# Shaping a helical binder against an SgcJ/EcaC family oxidoreductase

How does a helix settle onto a surface where oily side chains and flat rings lie among charged groups? It must cover the nonpolar parts without crowding them or stranding a charge away from water. Our target, an SgcJ/EcaC family oxidoreductase from an unclassified Bradyrhizobium, poses that problem across a helix, nearby strands and loops.

Target sequence: MTIPKSDETVVPDLSAAAERLADSLVAAWNAADAAAWAAHFADDADFIHVLGGHGAGRTGIGAAHRRLFDTIYRGSRLSLGVEGIRHLEADLAIVRLYQTLDYRAPDGPTRLTGRPSLVAQRRGGAWQILFFQNTLESAAIAGHPFAPQALGGRA

Starting 86-residue minibinder: MSEDEEDEELKKKIKRMAKRLRELIDEFFDYFDDDDLSEDMKELKEKATKFLKDILEGKGANEKALPILRILFYVLIVFIFFSPSN

In silico complex, binder last:
Amino acid sequence: MTIPKSDETVVPDLSAAAERLADSLVAAWNAADAAAWAAHFADDADFIHVLGGHGAGRTGIGAAHRRLFDTIYRGSRLSLGVEGIRHLEADLAIVRLYQTLDYRAPDGPTRLTGRPSLVAQRRGGAWQILFFQNTLESAAIAGHPFAPQALGGRA
Amino acid sequence: MSEDEEDEELKKKIKRMAKRLRELIDEFFDYFDDDDLSEDMKELKEKATKFLKDILEGKGANEKALPILRILFYVLIVFIFFSPSN
């Protein structure tokens, strides 16, 4: 028995809006602009890092990303692509993204891949992020955060 | 490469990671006055500093340190999202 594949056909206007949001997020990250990054979020938004760190509200999200951009993610490069959109209401959608992040981890240059999801709400003609959570791909985790691995491949 | 040379190279890598984590800890905690740190943040700072100092002095600078260093790195990321008290 085959389950019909859900048609996530995106209303063209919403698809273009999601792509613009992703591009704007990338621009803010790659400029290390925490204020511009945070401006995409609703005042009471939630940001959940893959390790459970919680950025609460636009101000908290901005402060956390300022600290990231000044330290761990200094000089990092982000890319985002829209993988799918689920339209829940006229002004409310779930957007699934594909992410790469190049950064300098403690053991050297590293590329992480992930699948962030966000909930966006349109207010006053603009889409704001209410909730953002990232999930790293298993291969990235196996190579870095929680899996044993050999240092640097000395062979 | 002999087993001794591989151990020395592993030890050097672990010390490099420990040094970079020590620098990240210093940079992170420069954002806060001591009065703004929660007890959990103070404990992280103290325990991580001691662990990293031991590694840099050669104590426990072996393959068992790798997952601990990686976990410490991600714990620091989690604490980056903590809001200090007003």

Every structure and effect here is computed, with no experimental confirmation. Each round makes mutations in the reference, the best design so far, and only an improvement is carried forward.

## Helix 1 and the binder's tail

Round 1. Do E to D at position 9 and L to R at position 10, early in helix 1, disrupt association with the target?

Result: No, predicted association is about the same, and the reference stays. Neither position touches the target steadily, before or after. Binder E27 gains a salt bridge to target R74, without evident benefit.

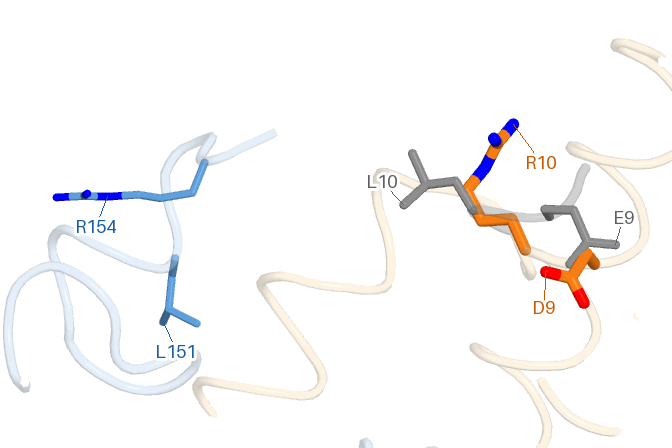
Binder positions 9 (E to D) and 10 (L to R) with target L151 and R154, showing old side chains in gray, new ones in orange and target residues in blue. Only one of the repeated predictions is pictured each time, with dashes for its possible hydrogen bonds; a bond that most other predictions lack is treated as absent in the text.

Round 2. With F to L at position 28 in helix 1 and S to N at position 85 in the tail, would the binder hold on more firmly?

Result: Yes, more firmly by prediction, and this becomes the reference. Binder F28 only grazes target R67 and T71, whereas the smaller, more flexible L28 settles against T71. Position 85 makes no steady contact either way, and the bridge from binder E27 to target R74 appears again. A better fit at 28 is plausible, though not isolated.

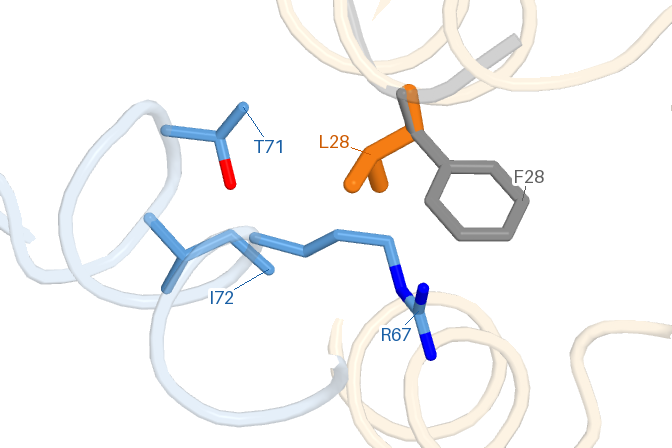
F to L at binder position 28, with target R67, T71 and I72.

## Helix 3 and its neighbors at the interface

Round 3. True or false: with M to K at position 17 in helix 1 and V to N at position 78 in helix 3, the binder falls short of the reference.

Result: True, it is predicted to bind less well. Binder K17 keeps the methionine's contacts with target P106 and D107 and adds a salt bridge to D107. Binder N78 trades the valine's packing on target L51 for a hydrogen bond to the target's G53 backbone. These new bonds may not repay the cost of taking polar groups out of water.

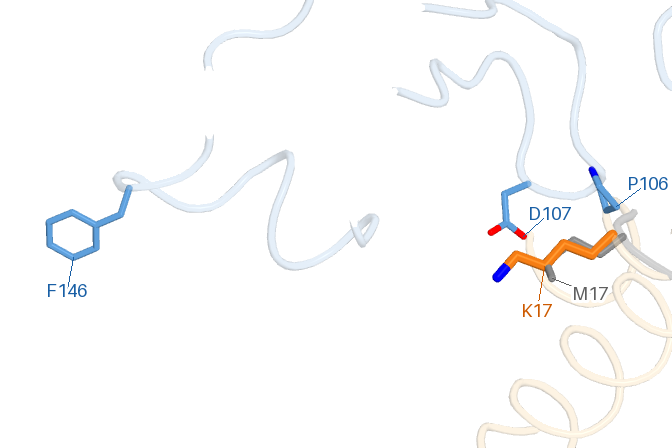
M to K at binder position 17, with target P106, D107 and F146.

Round 4. How would binding shift with F to W at position 73 and L to V at position 76, both in helix 3?

Result: It would likely weaken. In the reference, binder F73 lies against target I72, Y103 and P106, while binder L76 just brushes I72. The variant cannot be placed reliably, so its contacts explain nothing. Tryptophan may be too large, or valine may unsettle the helix.

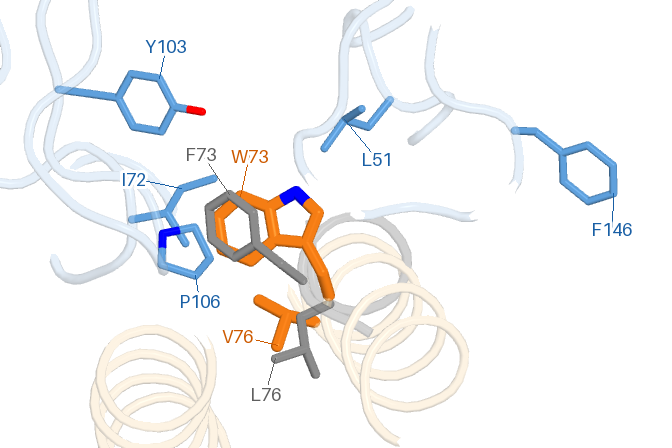
F to W at binder position 73 and L to V at 76, with target L51, I72, Y103, P106 and F146.

Round 5. How does a variant with E to R at position 6 in helix 1 and F to Q at position 81 in helix 3 compare with the reference?

Result: Behind it in predicted binding. Position 6 stays out of contact. Binder F81 fills a pocket lined by target F47, H49, G53, H54, A64 and L68, while Q81 reaches only H49, forming a hydrogen bond. An amide seems a poor substitute for the ring's broad surface.

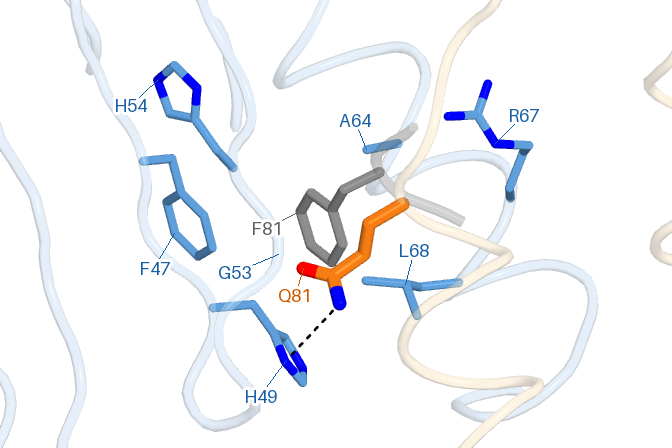
F to Q at binder position 81, with target F47, H49, G53, H54, A64, R67 and L68.

Round 6. Plainly, do F to L at position 73 and I to V at position 80, both in helix 3, help or harm?

Result: They help predicted binding, and the pair enters the reference. Binder L73 keeps target P106 but gives up I72 and Y103. Binder V80 also leaves target I72, retaining A64, L68 and a backbone hydrogen bond to R67. Binder F81 now reaches target G55, so less bulk may let the helix seat better.

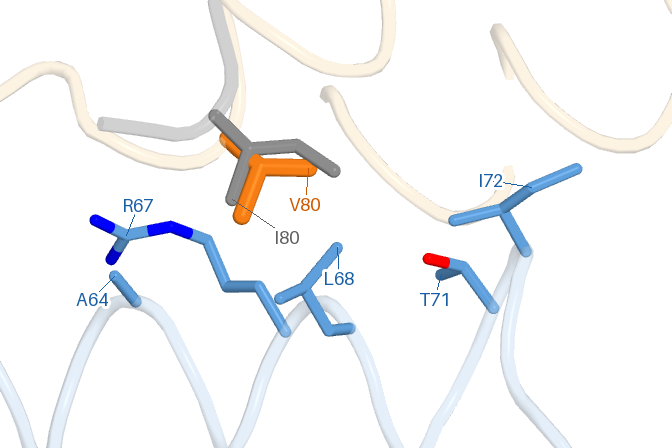
I to V at binder position 80, with target A64, R67, L68, T71 and I72.

Round 7. Do P to K at position 67 in helix 3 and S to L at position 83 in the tail disrupt association?

Result: No, computed association hardly changes, and neither is kept. Position 67 stays clear of the target. Binder L83 touches target R67, which the serine does not, but binder Y31 and F82 lose their contacts with that arginine, perhaps cancelling the gain.

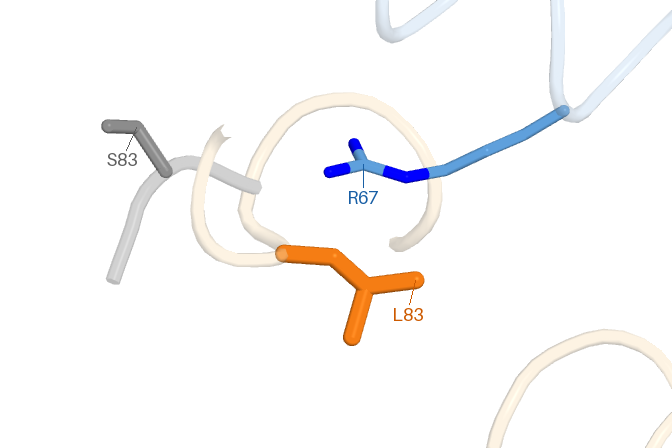
S to L at binder position 83 beside target R67, with the old binder laid onto the new pose.

Round 8. With R to F at position 20 in helix 1 and P to K at position 67 in helix 3, would the hold be firmer?

Result: No, the predicted hold is less firm. Binder F20 keeps target P106, adds I72 and removes a positive charge near target R74. Yet binder L21 and L73 both lose P106. Binder K67 again touches nothing, so the ring, possibly displacing its neighbors, is the likelier cause.

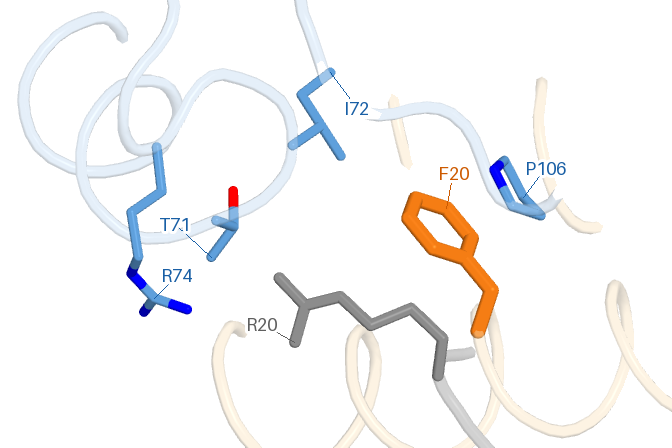
R to F at binder position 20, with target T71, I72, R74 and P106.

Round 9. True or false: with F to L at position 32, just past helix 1, and R to D at position 70 in helix 3, the binder falls short of the reference.

Result: True, predicted binding is far weaker. Binder F32 rests on target R67, but L32 does not, and binder F82 loses its backbone bond to that arginine. Binder R70 lightly touches target D107, while its replacement makes no steady contact. Losing a ring beside an arginine could hurt, as could bringing one acid near another.

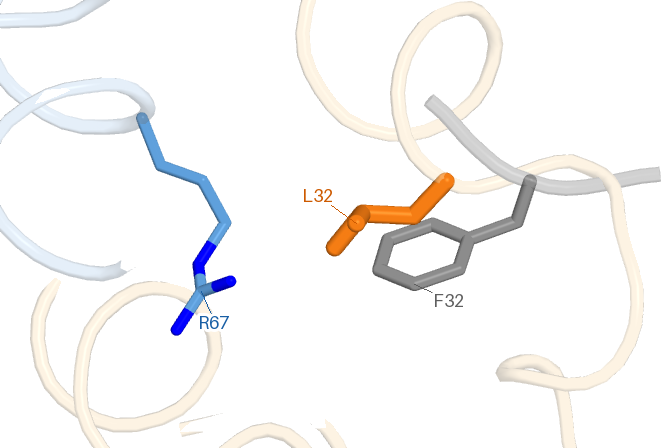
F to L at binder position 32 beside target R67, with the old binder laid onto the new pose.

Round 10. How would binding shift with M to Y at position 17 in helix 1 and V to W at position 80 in helix 3?

Result: It would probably weaken. Binder Y17 keeps target P106 and D107. Binder W80 leaves target A64 and spreads over R67, L68, T71 and I72, while binder L24 and L28 lose T71. The large ring appears to take space that helix 1 already uses.

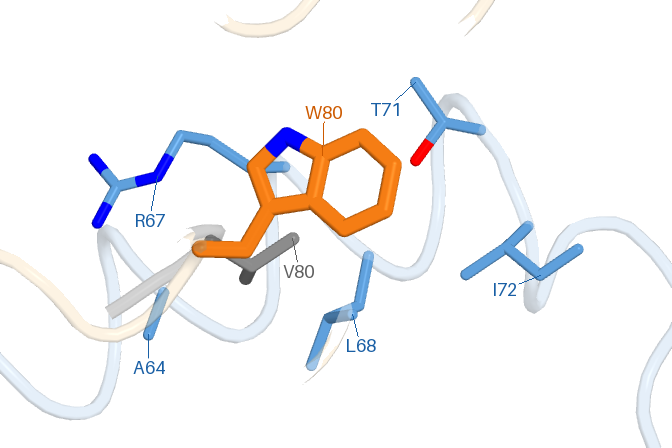
V to W at binder position 80, with target A64, R67, L68, T71 and I72.

## The pocket around target H49

Round 11. Where do L to V at position 21 in helix 1 and F to L at position 81 in helix 3 leave the binder against the reference?

Result: Far behind in predicted binding. Binder V21 still meets target P106. Binder L81 touches target H49 and L68 but loses F47, A64 and the stretch from G53 to G55. Leucine is oily, but probably lacks the flat face needed to lie against those glycines.

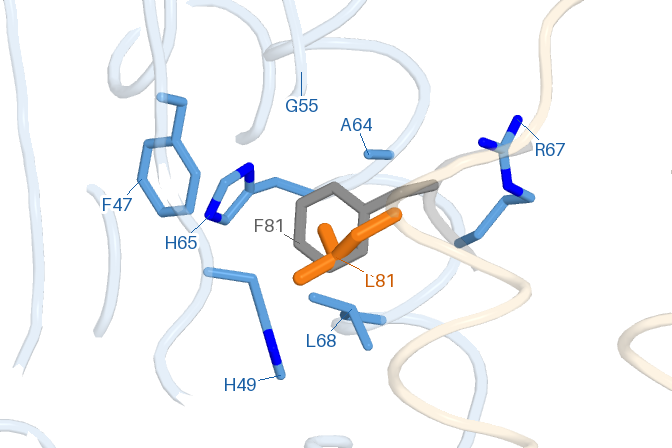
F to L at binder position 81, with target F47, H49, G55, A64, H65, R67 and L68.

Round 12. Do V to A at position 78 and F to W at position 81, both in helix 3, help or harm?

Result: Neither, by prediction, and the reference stands. Binder A78 loses target L51, while binder W81 keeps the phenylalanine's partners and adds target H65. The pocket seems to accept another aromatic ring, though a gain and a loss could be cancelling.

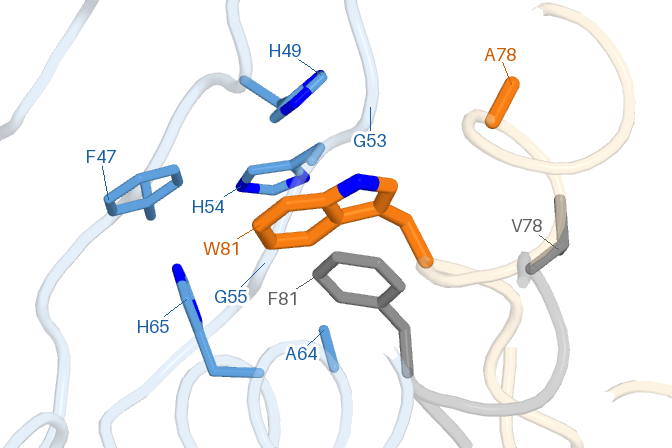
F to W at binder position 81 and V to A at 78, with target F47, H49, G53, H54, G55, A64 and H65.

Round 13. Do M to E at position 17 in helix 1 and F to L at position 81 in helix 3 disrupt association?

Result: Yes, predicted association suffers. The binder shifts, its E17 leaving target D107 for a salt bridge with R104. Binder L81 moves out of the pocket onto target R67, L68 and I72, again suggesting that a ring anchors this end.

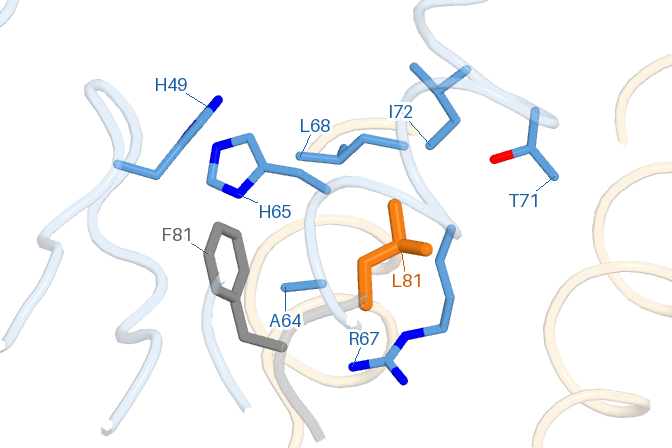
F to L at binder position 81, with target H49, A64, H65, R67, L68, T71 and I72.

## Between the target's helix and its P106 loop

Round 14. With L to I at both position 21 in helix 1 and position 73 in helix 3, would the hold be firmer?

Result: No, the modelled hold is about as firm, and the leucines stay. Both isoleucines meet target P106 just as the leucines do. This exposed proline seems indifferent to their branching.

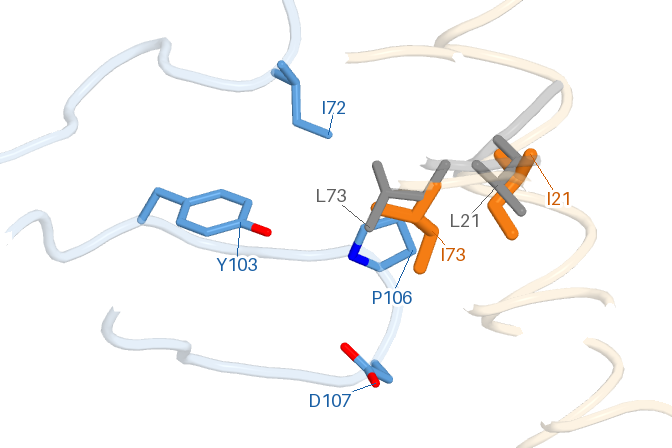
L to I at binder positions 21 and 73, with target I72, Y103, P106 and D107.

Round 15. True or false: with Y to L at position 31 in helix 1 and L to F at position 73 in helix 3, the binder falls short of the reference.

Result: False, it is predicted to bind about as well, and the reference stays. Binder F73 extends beyond target P106 to I72, Y103 and A105. Binder L31 keeps target R67 but, lacking a hydroxyl, loses the hydrogen bond to target D70. The effects may offset each other.

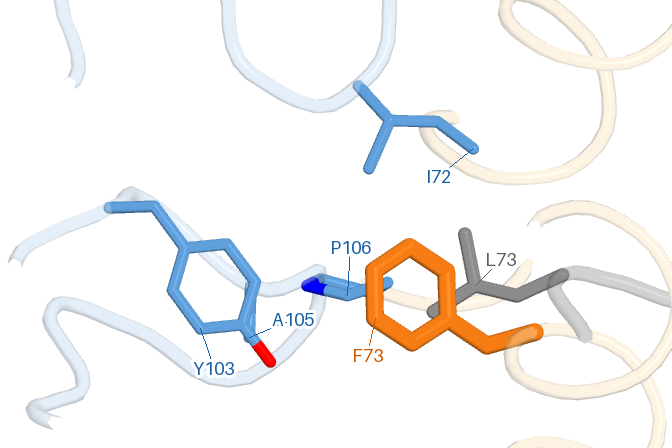
L to F at binder position 73, with target I72, Y103, A105 and P106.

Round 16. How would binding shift with I to Y at position 77 and V to Q at position 80, both in helix 3?

Result: It would likely weaken. Binder Y77 exchanges target L51 for target Y73, and binder Q80 leaves target A64 and hydrogen bonds to T71. Meanwhile binder L28 loses T71, and binder F81 loses target G53 and H54. Longer side chains may be propping the helix away.

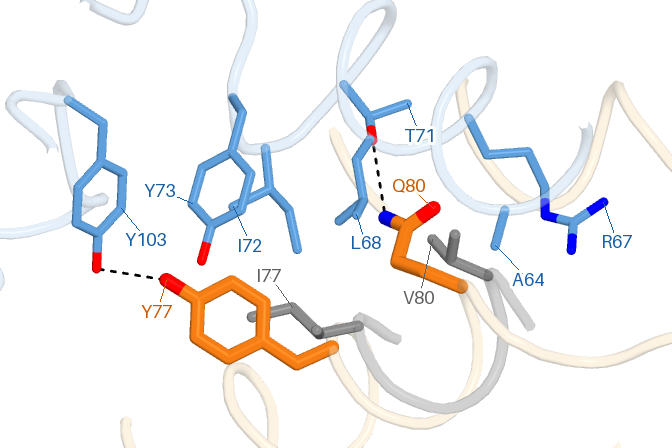
I to Y at binder position 77 and V to Q at 80, with target A64, R67, L68, T71, I72, Y73 and Y103.

Round 17. How does a variant with L to F at position 73 and V to A at position 80, both in helix 3, compare with the reference?

Result: Far ahead in predicted binding, and it becomes the reference. Binder F73 again adds target I72, Y103 and A105. Binder A80 gives up target A64 but keeps L68 and the backbone bond to R67, and binder F81 gains target H65. This design differs from the round 2 reference only by I to A at position 80, which singles out the small side chain. It probably lets both rings seat well.

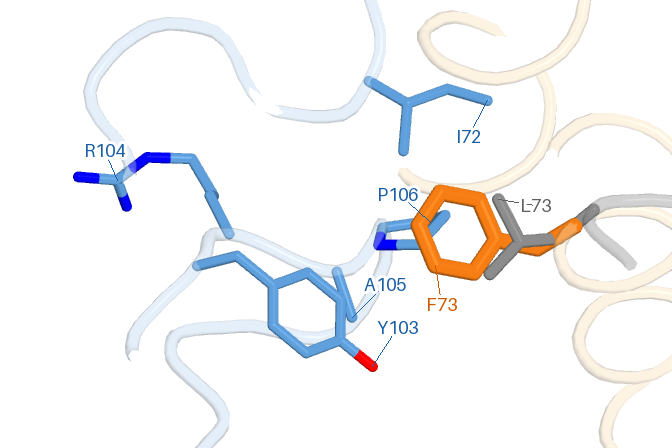
L to F at binder position 73, with target I72, Y103, R104, A105 and P106.

## The whole interface

The round 17 design is the best overall, with a confidently modelled interface and far better predicted binding than the start. Its net mutations are F to L at position 28, I to A at position 80 and S to N at position 85.

Final sequence: MSEDEEDEELKKKIKRMAKRLRELIDELFDYFDDDDLSEDMKELKEKATKFLKDILEGKGANEKALPILRILFYVLIVFAFFSPNN

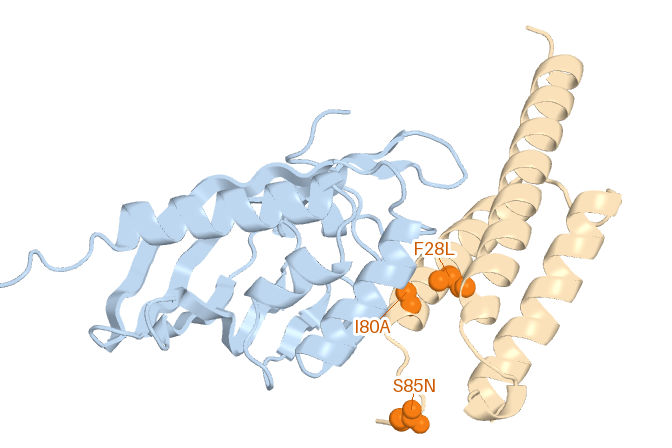
The final complex, with the target pale blue, the binder pale orange and side chains that differ from the start as orange spheres.

So what does this target want? The predictions favor an aromatic ring at binder position 81, in the pocket by target F47 and H49, beside a very small residue at binder position 80 whose backbone bonds to target R67. At binder position 73 they favor phenylalanine against target Y103 and P106, though leucine and isoleucine are tolerated.

Around that core, the favored design keeps nonpolar side chains: binder M17 and L21 on target P106, binder L24 and L28 on target T71 and I72, and binder I77 and V78 on target L51. At the rim, binder Y31 and F32 lie against target R67, and binder R70 pairs with target D107.

Since the mutations come in pairs, the cautions are inferences. The predictions discourage bulk at binder positions 20, 77 and 80, tryptophan at 73, losing the ring at 32 or 81, an acid at 70, and trading nonpolar packing for an extra polar bond.